Q: The target is NAD kinase (nadK) from Syntrophomonas wolfei subsp. wolfei: MKIILVNNRFKENTEKKAQEIAGQLSALNVEVIIDNGLDEPYAGTVDFIMVLGGDGTMLRAARRYGQRAIPVLGVNMGTVGFLSNIEINELAEYLPLILREEYSLEARMMLEVAVFQQQSLLTRVFCLNELLLRSNSPRMLSFALEISGQKLEPYRGDGLIVSTTTGSTAYSLSAGGPIADPQLDAFIVTPVASHIINKRPLVVSPEREISLHLLEEREAIIGIDGQIKMDFGAENRVLIKRAPHPLLMVNLKAKPFFTSIDRSLQRQ

The starting antibody Fv, numbered sequentially along its heavy (HC) and light (LC) chains, is: VH: QVQLVQSGAEVKKPGSSVKVSCKASGGTFSSYAIHWVRQAPGQGLEWMGVIIPILGTADYNQRFKGRVTITADESTSTAYMELSSLRSEDTAVYYCARGHTWKTSHGYFDYWGQGTLVTVSS VL: DIVMTQTPLSLSVTPGQPASISCRSSQSLLHSIGFNYLYWYLQKPGQSPQLLIYLGSNRASGVPDRFSGSGSGTDFTLKISRVEAEDVGVYYCMQALQTPLTFGQGTKLEIK

Here is the predicted structure of the unmutated complex.
């Protein structure tokens, strides 16, 4: 059995704990690959991914491994979030179930984001929460949104968020989007400080393709999961689709989403 | 309480096909593998294949590949097994069974359907 | 394909006496992490199969302690310490190390 152990290299407590857990797993004949974000994602075959940390560490793991159909377990290290399943002090209790592969999975939709310069593909990335288009100057953006080739009236404002239902509790919520059940597959399209009064958040079928481009020359940024930034200009277009594979989240302990919403949001 | 309820007995002619349903209740459908196992009269158990609803993928015993199709409908919590080009030796009781895990192997069947008799005769 | 061979194929036992069923696989069922992917089922007359033993030696929920599984690698044994009338049926071993999942031929247990 081979496991990837994902931690955050900038949090010393998580690095020390990752080494301790890796030692424990190795003593049980489990091969452990530590991913602290410094190296390329491990490309070999693995059976399981264990994420030590908060939602930010999970987002990085999802971007690196989410398209590979590998079970991913979130282990909370102290900060309550939406993406952890068990606490670090419970790991010893659940480890036998992990090794016997006795757990259920929950699918979480991901976005596939393709950025073009004119007609050429510049980059392709996957994300769990959202794509943010925003202004990188004091001036507003004027931009076009197309949904499956259907052109909406132009947008004017600070930007736009295209999120998954998992991302509905992140930047989309702050911008006025709804909280969505993460078991649903959908896009949530949320304007950021729109000057067009009738531009409301949209909930869109996951089968649609979403396209964005600027209508005027402006300095803009594409943000991915709040962790990756890319310059975006008038020569660029971004295409957003449902990713080919969902993130497969491990469910060892029941975590009722609706009864925990207020607690999770208060601690963010 | 997890329960698997299968469709009723069928009588078929050689060369036709049969589609057996397996409705799950009392648990999370998509999170577990659904297997199909058959038993000819007076014979042992034979694994036919599996579907993993959360992945939308199926795997088949090579002996049946090309004749068996296993599908799932998450909206109704129902798995289906279709066997085509029926022969008299396909006369058997067909069981669905829930794997205790989402994987095709490394697991066991914790719940079984009641079985569906399919009789193939001219 | 992993071949599973059960012996005996039929067993007639006086109530209260022990019974033993052997299962042999064509290759080792022992995984490097220490698990044997070997399972025992009982099919009572007119019923669907039900799980008795998982991972070679663990009793499933609700299974009486007179049932025990042992063995490792290629050779496995199911024992019933004191056979009761309700134990009548066909016993199957199954491997789940790899697909296709395969069963032994079955052992019919009858009361004498």
């Amino acid at each position: 059995m081979k496991i990837i152990l994902v931690n955050n290299r900038f949090k010393e407590n998580t690095e020390k704990k990752a080494q301790e857990i890796a030692g424990q797993l190795s003593a049980l004949n489990v091969e452990v690959i530590i991913d602290n974000g410094l190296d390329e994602p491990y490309a070999g075959t693995v059976d399981f991914i264990m994420v030590l940390g908060g939602d930010g560490t999970m987002l990085r793991a999802a971007r690196r491994y989410g398209q590979r159909a590998i079970p991913v377990l979130g282990v909370n290290m102290g900060t309550v979030g939406f993406l952890s399943n068990i606490e670090i002090n419970e790991l010893a209790e659940y480890l036998p179930l992990i090794l016997r592969e006795e757990y259920s999975l929950e699918a979480r939709m991901m976005l596939e984001v393709a950025v073009f310069q004119q007609q050429s593909l510049l980059t392709r990335v996957f994300c769990l929460n959202e794509l943010l288009l925003r202004s990188n100057s004091p001036r507003m953006l004027s931009f076009a949104l197309e949904i499956s080739g259907q052109k909406l009236e132009p947008y004017r404002g600070d930007g736009l968020i295209v999120s998954t239902t998992t991302g509905s509790t992140a930047y989309s919520l702050s911008a006025g989007g709804p909280i969505a059940d993460p078991q649903l597959d959908a896009f949530i399209v949320t304007p950021v400080a729109s000057h067009i009064i009738n531009k409301r958040p949209l909930v869109v079928s996951p089968e649609r393709e979403i396209s964005l481009h600027l209508l005027e020359e402006r300095e803009a940024i594409i943000g991915i999961d709040g962790q990756i930034k890319m310059d975006f200009g008038a020569e660029n277009r971004v295409l957003i689709k449902r990713a080919p594979h969902p993130l497969l989240m491990v469910n060892l302990k029941a975590k009722p989403f609706f009864t925990s919403i207020d607690r999770s949001l208060q601690r963010q | 309480q997890v329960q698997l309820v299968q469709s009723g007995a069928e009588v078929k002619k050689p060369g036709s096909s049969v589609k057996v349903s397996c409705k799950a209740s009392g648990g999370t459908f998509s999170s577990y593998a659904i297997h199909w196992v058959r038993q000819a009269p007076g014979q042992g158990l034979e694994w036919m294949g599996v579907i993993i609803p959360i992945l939308g993928t199926a795997d088949y015993n090579q002996r049946f590949k090309g004749r068996v199709t296993i599908t799932a409908d998450e909206s109704t919590s129902t798995a289906y097994m279709e066997l085509s080009s029926l022969r008299s030796e396909d006369t058997a009781v067909y069981y669905c069974a829930r794997g205790h895990t989402w994987k095709t192997s490394h697991g066991y069947f914790d719940y079984w359907g009641q079985g569906t008799l399919v009789t193939v005769s001219s | 394909d992993i071949v599973m061979t059960q012996t005996p194929l039929s067993l007639s036992v006086t109530p209260g006496q022990p019974a033993s069923i052997s299962c042999r696989s064509s290759q080792s069922l022992l995984h490097s992490i220490g698990f044997n992917y070997l399972y025992w089922y009982l099919q009572k007359p007119g019923q669907s199969p039900q799980l008795l033993i998982y991972l070679g030696s663990n009793r499933a929920s609700g299974v009486p302690d007179r049932f025990s599984g042992s063995g490792s690698g290629t050779d496995f044994t199911l024992k019933i310490s004191r056979v009761e009338a309700e134990d009548v049926g066909v016993y199957y071993c199954m491997q789940a190390l790899q697909t296709p999942l395969t069963f032994g031929q079955g052992t019919k247990l009858e009361i004498k």

A: All structures and binding changes here are computed predictions, not measurements.

Q: The first candidate is HC S31H with LC Y39H. The starting design has no reliable pose, so neither old residue has assignable contacts. Does this pair improve binding?

A: Yes, predicted binding improves, and this becomes the baseline. HC His31, in CDR-H1, rests against target Ser104 and Leu105, hydrogen bonding to the serine and the leucine's backbone. LC His39 makes no lasting contact. Either swap could be responsible.

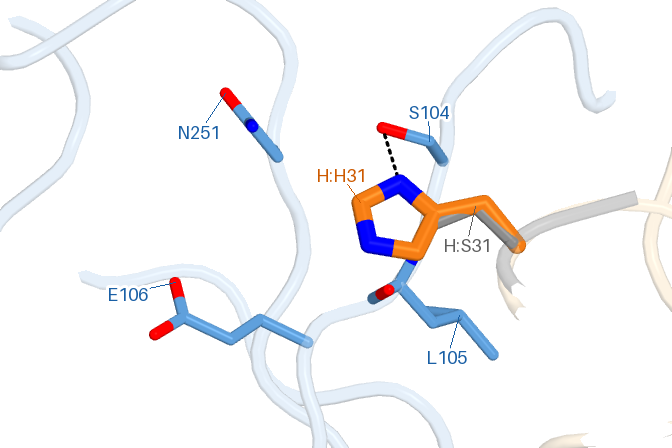
HC S31H near target Ser104, Leu105 and Glu106, with the old side chain gray, the new one orange and target residues blue. Only one of the repeated predictions is pictured each time, with dashes for its possible hydrogen bonds; the text counts only contacts that most of the models share.

Q: Suppose HC H31S gives up that histidine, alongside LC N36T at a position without steady contact. Would that be an upgrade?

A: Yes, a slight predicted upgrade, and both are kept. HC Ser31 retains the packing and the bond to target Leu105, so the larger ring seems unnecessary. Elsewhere, HC Lys103 gains a salt bridge to target Asp47.

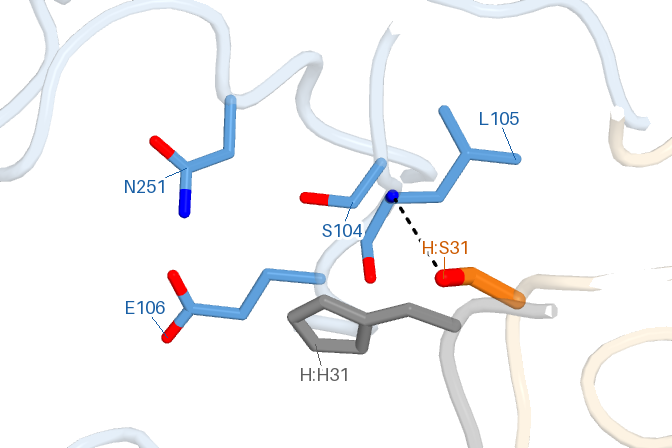
HC H31S beside target Ser104, Leu105 and Glu106.

Q: HC Trp102, in CDR-H3, lies against target Pro71, Tyr103 and Leu105 and hydrogen bonds to that tyrosine. LC Leu55, in CDR-L2, touches target Arg100. How would HC W102D with LC L55R change the interaction?

A: It is predicted to weaken it greatly, leaving no reliable pose, so the baseline stays. Aspartate probably cannot replace a broad ring on a largely nonpolar patch, and arginine may repel target Arg100.

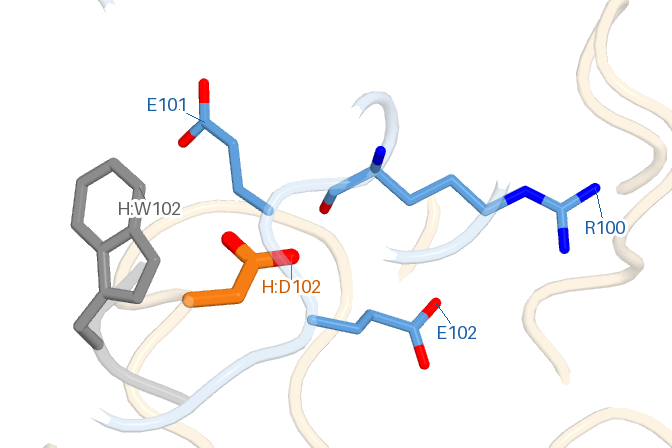
HC W102D with target Arg100, Glu101 and Glu102, the old binder overlaid on the new pose.

Q: Neither HC Gly56 nor LC Thr36 steadily touches the target. Does HC G56D with LC T36N improve binding?

A: Yes, slightly, in the model, and both carry forward. The new residues make no steady contact either, while HC Lys103 loses its bridge to target Asp47 and LC His31 leaves target Met1. The contacts don't explain the gain.

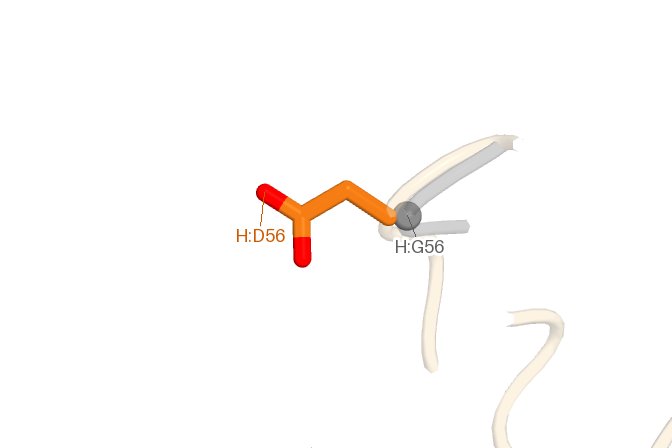
HC G56D, with no target residue close enough to draw.

Q: Suppose HC S31N/D56G goes in, where Ser31 touches target Ser104 and Leu105 and Asp56 has no partner. Is that an upgrade?

A: No, a predicted downgrade, and it is dropped. HC Asn31 keeps the packing and adds a hydrogen bond to the backbone of target Leu105, while HC Gly56 stays out of contact. The loss has no evident cause in these contacts.

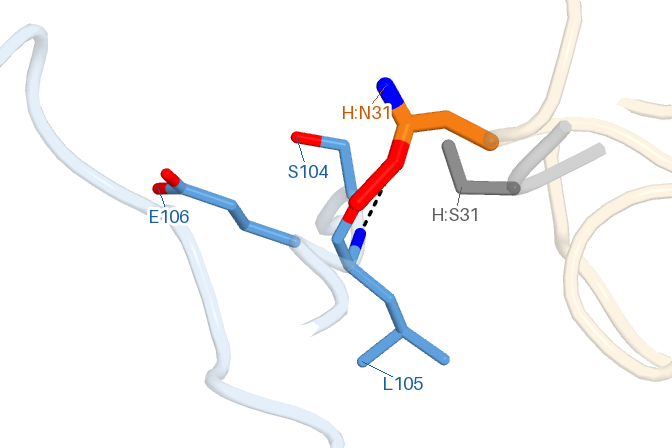
HC S31N near target Ser104, Leu105 and Glu106.

Q: In CDR-L1, LC Ile33 meets target Met1, and LC Phe35 lies against target Leu99 and Arg100. How would LC I33L/F35Y change the interaction?

A: It would weaken it sharply, by prediction, and the baseline stands. No dependable pose remains. Both swaps look conservative, but shifting a branch point or adding a hydroxyl might upset a close nonpolar fit.

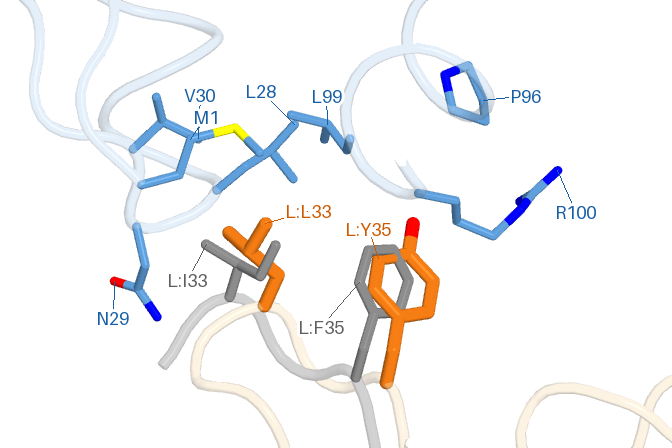
LC I33L/F35Y among target Met1, Asn29, Leu99 and Arg100.

Q: HC Ser31 sits on target Ser104 and Leu105. HC His100 touches target Glu102 and hydrogen bonds to the backbone of target Arg100. Does HC S31K/H100D improve binding?

A: No, modelled binding is far worse, with no credible pose, and neither swap is kept. Aspartate may be repelled by target Glu101 and Glu102, and lysine may be too long for the serine's place. Their effects can't be separated.

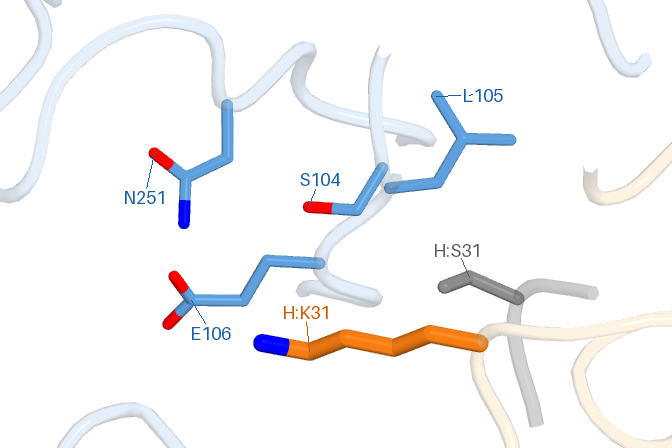
HC S31K beside target Ser104, Leu105 and Glu106.

Q: Suppose LC F35Y, at the ring touching target Leu99 and Arg100, is paired with HC D56G, which lies out of contact. Would that be an upgrade?

A: No, more of a wash in the prediction, so the baseline holds. LC Tyr35 packs as phenylalanine does, and LC His31 regains target Met1. The hydroxyl appears tolerable, which points to LC I33L, or its combination with tyrosine, in the earlier collapse.

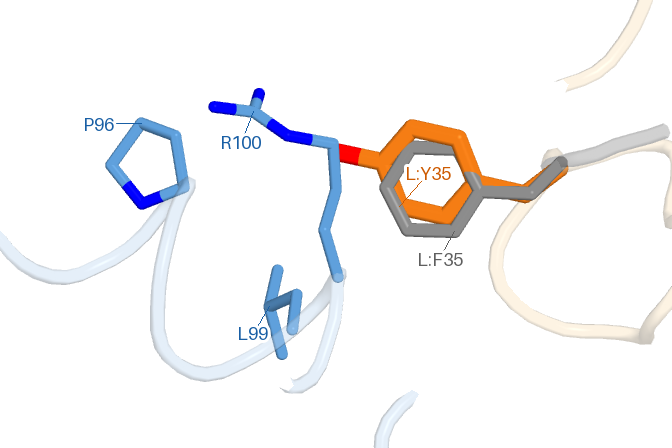
LC F35Y against target Pro96, Leu99 and Arg100.

Q: HC His106, in CDR-H3, hydrogen bonds to target Glu101, while HC Asp56 has no partner. How would HC D56G/H106Q change the interaction?

A: It is expected to weaken it severely, and the pair is discarded. The pose becomes uncertain. Since the previous candidate tolerates HC D56G, glutamine is the likelier cause, perhaps lacking the ring's shape or potential positive charge beside the glutamate.

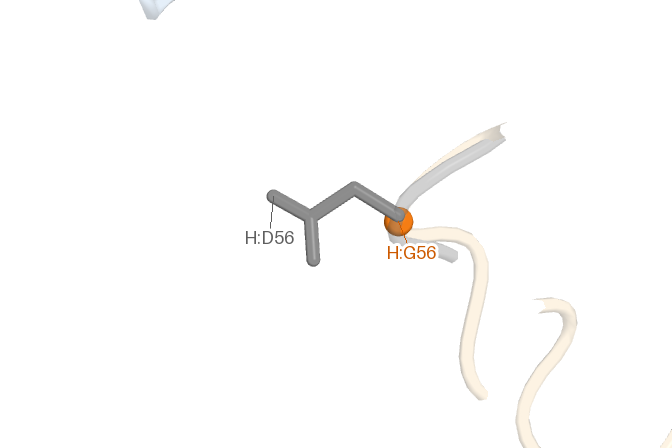
HC D56G, the old binder overlaid on the new pose, with no target residue near enough to show.

Q: HC Gly99, in CDR-H3, has no steady target contact, and neither does HC Asp56. Does HC D56G/G99S improve binding?

A: Yes, predicted binding improves slightly, making this the baseline. Neither new residue holds the target, though LC His31 again meets target Met1. Serine might restrain the loop, being less flexible than glycine, but its effect isn't isolated.

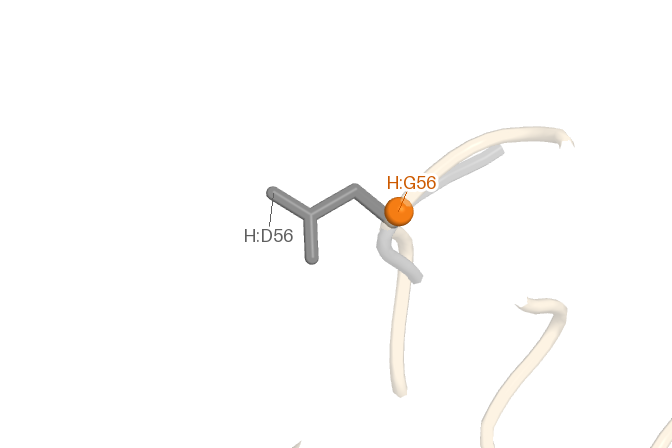
HC D56G, with no target residue within drawing range.

Q: LC His31 touches target Met1, LC Ser32 bonds through its backbone to target Asn29, and LC Asn58 has no steady partner. Would swapping in LC H31R/S32D/N58D be an upgrade?

A: No, the model calls it a wash, and nothing is kept. LC Asp58 forms a salt bridge with target Arg100 and LC Asp32 retains the backbone bond, but LC Arg31 only grazes target Met1, Asp47 and Glu101. HC His100 shifts its bond from the backbone of target Arg100 to that of Glu101. Looser packing may offset the new bridge.

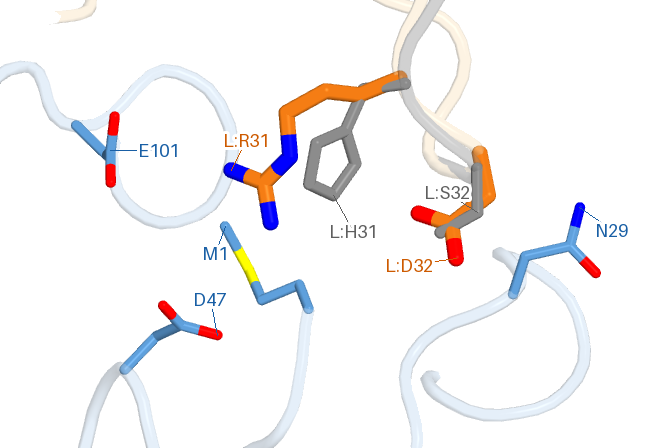
LC H31R/S32D near target Met1, Asn29, Asp47 and Glu101.

Q: How would HC S30R/V50G with LC N58D change the interaction? None of the old residues makes a lasting target contact.

A: It would strengthen it, according to the prediction, and all three join the baseline. LC Asp58 bridges to target Arg100, HC Arg30 brushes target Ala107, and HC Gly50 has no contact. HC Leu55 now reaches target Ala69 and HC His106 settles against target Glu101, although HC Tyr108 loses its bond to target Glu102. The bridge plausibly helps, but it also appears in the preceding neutral candidate, so the HC swaps may matter too.

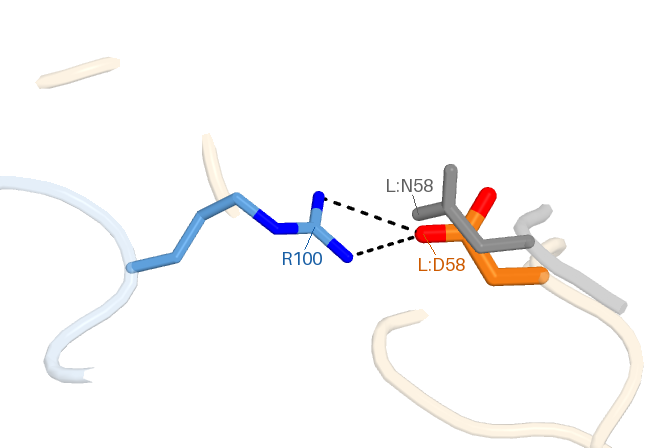
LC N58D beside target Arg100.

Q: LC Ser32 has that backbone bond to target Asn29. Does LC S32D alone improve binding?

A: No, it is computed to be roughly neutral and isn't adopted. Aspartate keeps the bond and adds another to the backbone of target Met1. A main-chain contact probably depends little on the side chain, and the extra bond may only replace one with water.

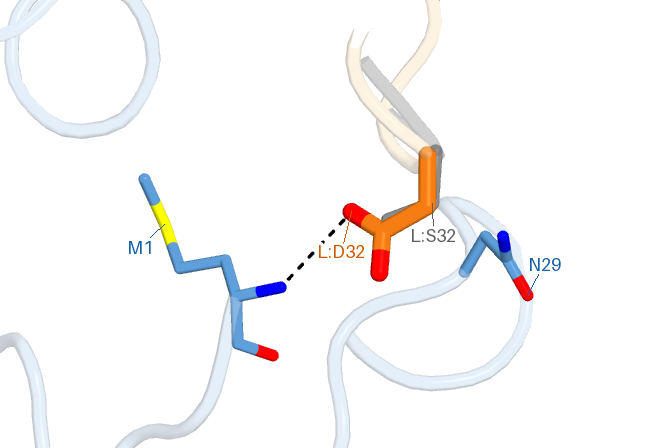
LC S32D with target Met1 and Asn29.

Q: Suppose HC T57R replaces a CDR-H2 threonine that has no steady contact. Would that be an upgrade?

A: No, a predicted wash, leaving the baseline unchanged. Arginine finds no partner either, so its charge probably has little to act on.

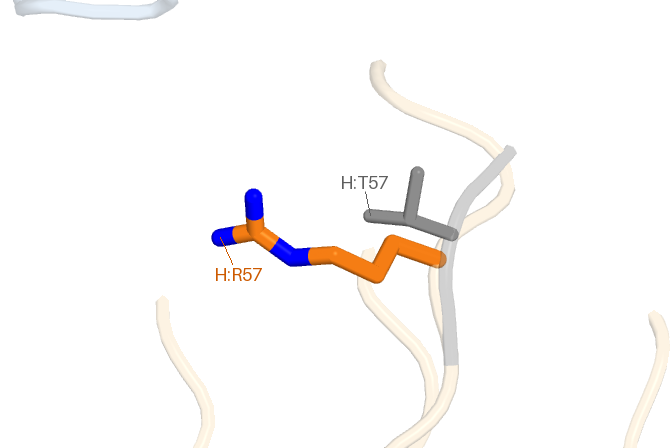
HC T57R, with no target residue close enough to appear.

Q: HC His100 bonds to the backbone of target Arg100 and touches target Glu102. LC Tyr54, in the framework, just skims that arginine. How would HC H100K with LC Y54D change the interaction?

A: It likely wouldn't change it, the model suggests, so the baseline remains. HC Lys100 still meets target Glu102 but loses the backbone bond, while LC Asp54 gains a salt bridge to target Arg100. These changes may cancel, and lysine seems to suit this acidic stretch better than aspartate does.

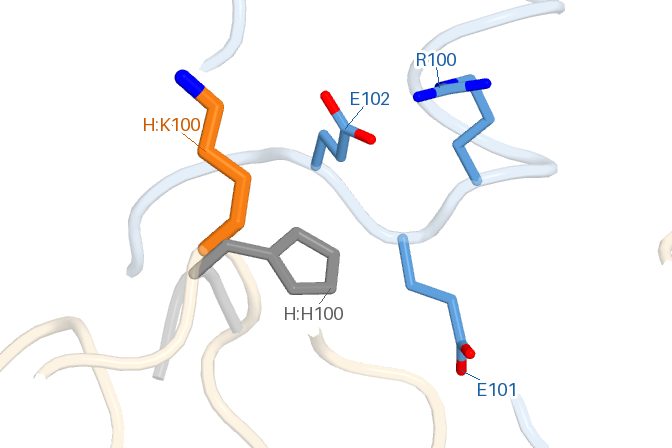
HC H100K near target Arg100, Glu101 and Glu102.

Q: LC Leu55 rests on target Arg100, and the backbone of LC Ser32 bonds to target Asn29. Does LC S32D/L55F improve binding?

A: No, predicted binding is about the same, and the pair is left out. Both contacts persist. Phenylalanine can presumably cover the arginine's hydrocarbon stem much as leucine does.

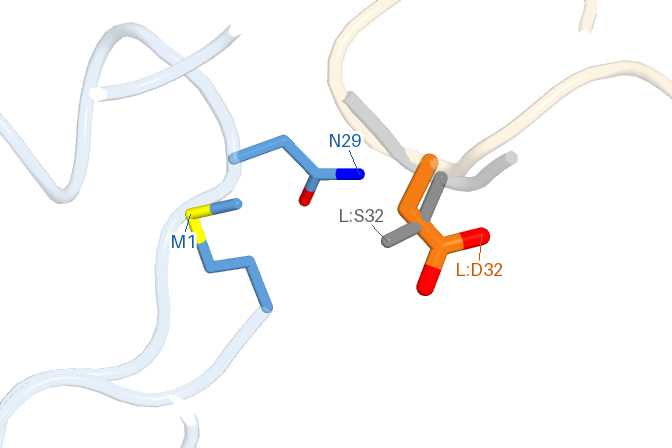
LC S32D beside target Met1 and Asn29.

Q: Suppose LC H31R alone replaces the histidine lying against target Met1. Is that an upgrade?

A: No, it is modelled as a wash and isn't kept. LC Arg31 holds target Met1 and adds a salt bridge to target Asp47, but HC Ser31 loses its packing with target Ser104, and HC His100 its bond to target Arg100. Gains in one region may be paid for in another.

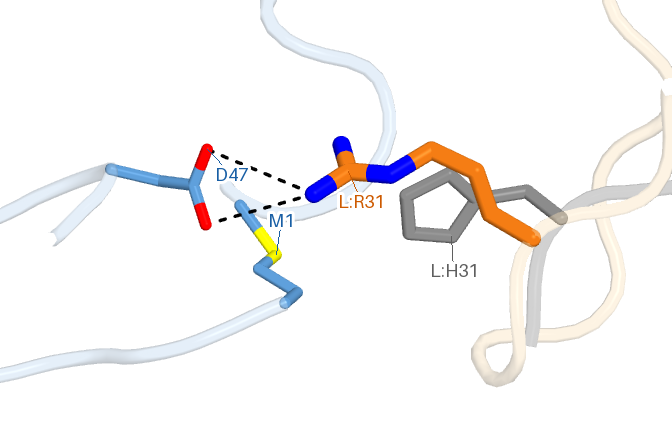
LC H31R with target Met1 and Asp47.

Q: Which design comes out best overall?

A: The one carrying HC S30R/V50G/G99S and LC Y39H/N58D. Its predicted binding is far better than the starting design's, with moderate confidence in the interface.

Its sequence is: VH: QVQLVQSGAEVKKPGSSVKVSCKASGGTFRSYAIHWVRQAPGQGLEWMGGIIPILGTADYNQRFKGRVTITADESTSTAYMELSSLRSEDTAVYYCARSHTWKTSHGYFDYWGQGTLVTVSS VL: DIVMTQTPLSLSVTPGQPASISCRSSQSLLHSIGFNYLHWYLQKPGQSPQLLIYLGSDRASGVPDRFSGSGSGTDFTLKISRVEAEDVGVYYCMQALQTPLTFGQGTKLEIK

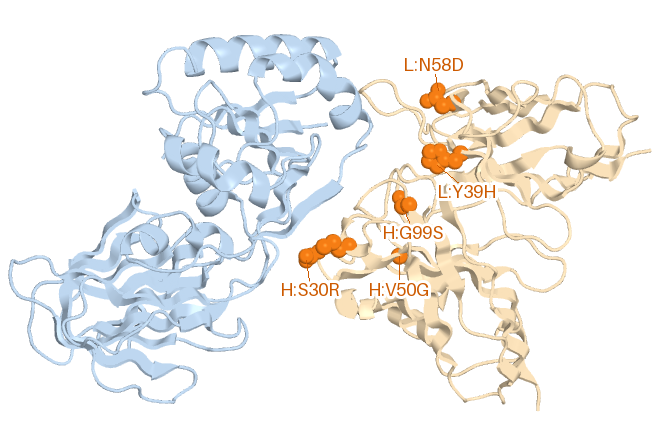
The whole final complex, with the target pale blue, the binder pale orange and side chains that differ from the start as orange spheres.

Q: What does this target want from a binder?

A: The predictions favor nonpolar cover for its hydrophobic patches. The large ring of HC Trp102 lies on target Pro71, Tyr103 and Leu105, while HC Ile54 and Leu55 together cover target Ala69, Leu105, Ala107 and Leu248. Nearby, a small polar HC Ser31 suffices to bond with the target backbone. LC His31 and Ile33 hold target Met1, and an aromatic residue at LC position 35 covers target Leu99 and Arg100.

They also favor matching the target's charges. Target Arg100 suits a nonpolar side chain at LC position 55 with an acid nearby, as in LC Asp58. Target Glu101 pairs with HC Lys103 and His106, and target Glu102 accepts histidine or lysine at HC position 100.

The predictions argue against acids at HC positions 100 and 102, arginine at LC position 55, asparagine or lysine at HC position 31, and even the mild-looking HC H106Q and LC I33L, though each warning comes from combined swaps. An added salt bridge or hydrogen bond often leaves predicted binding unchanged, so it is a poor reason to disturb the existing packing.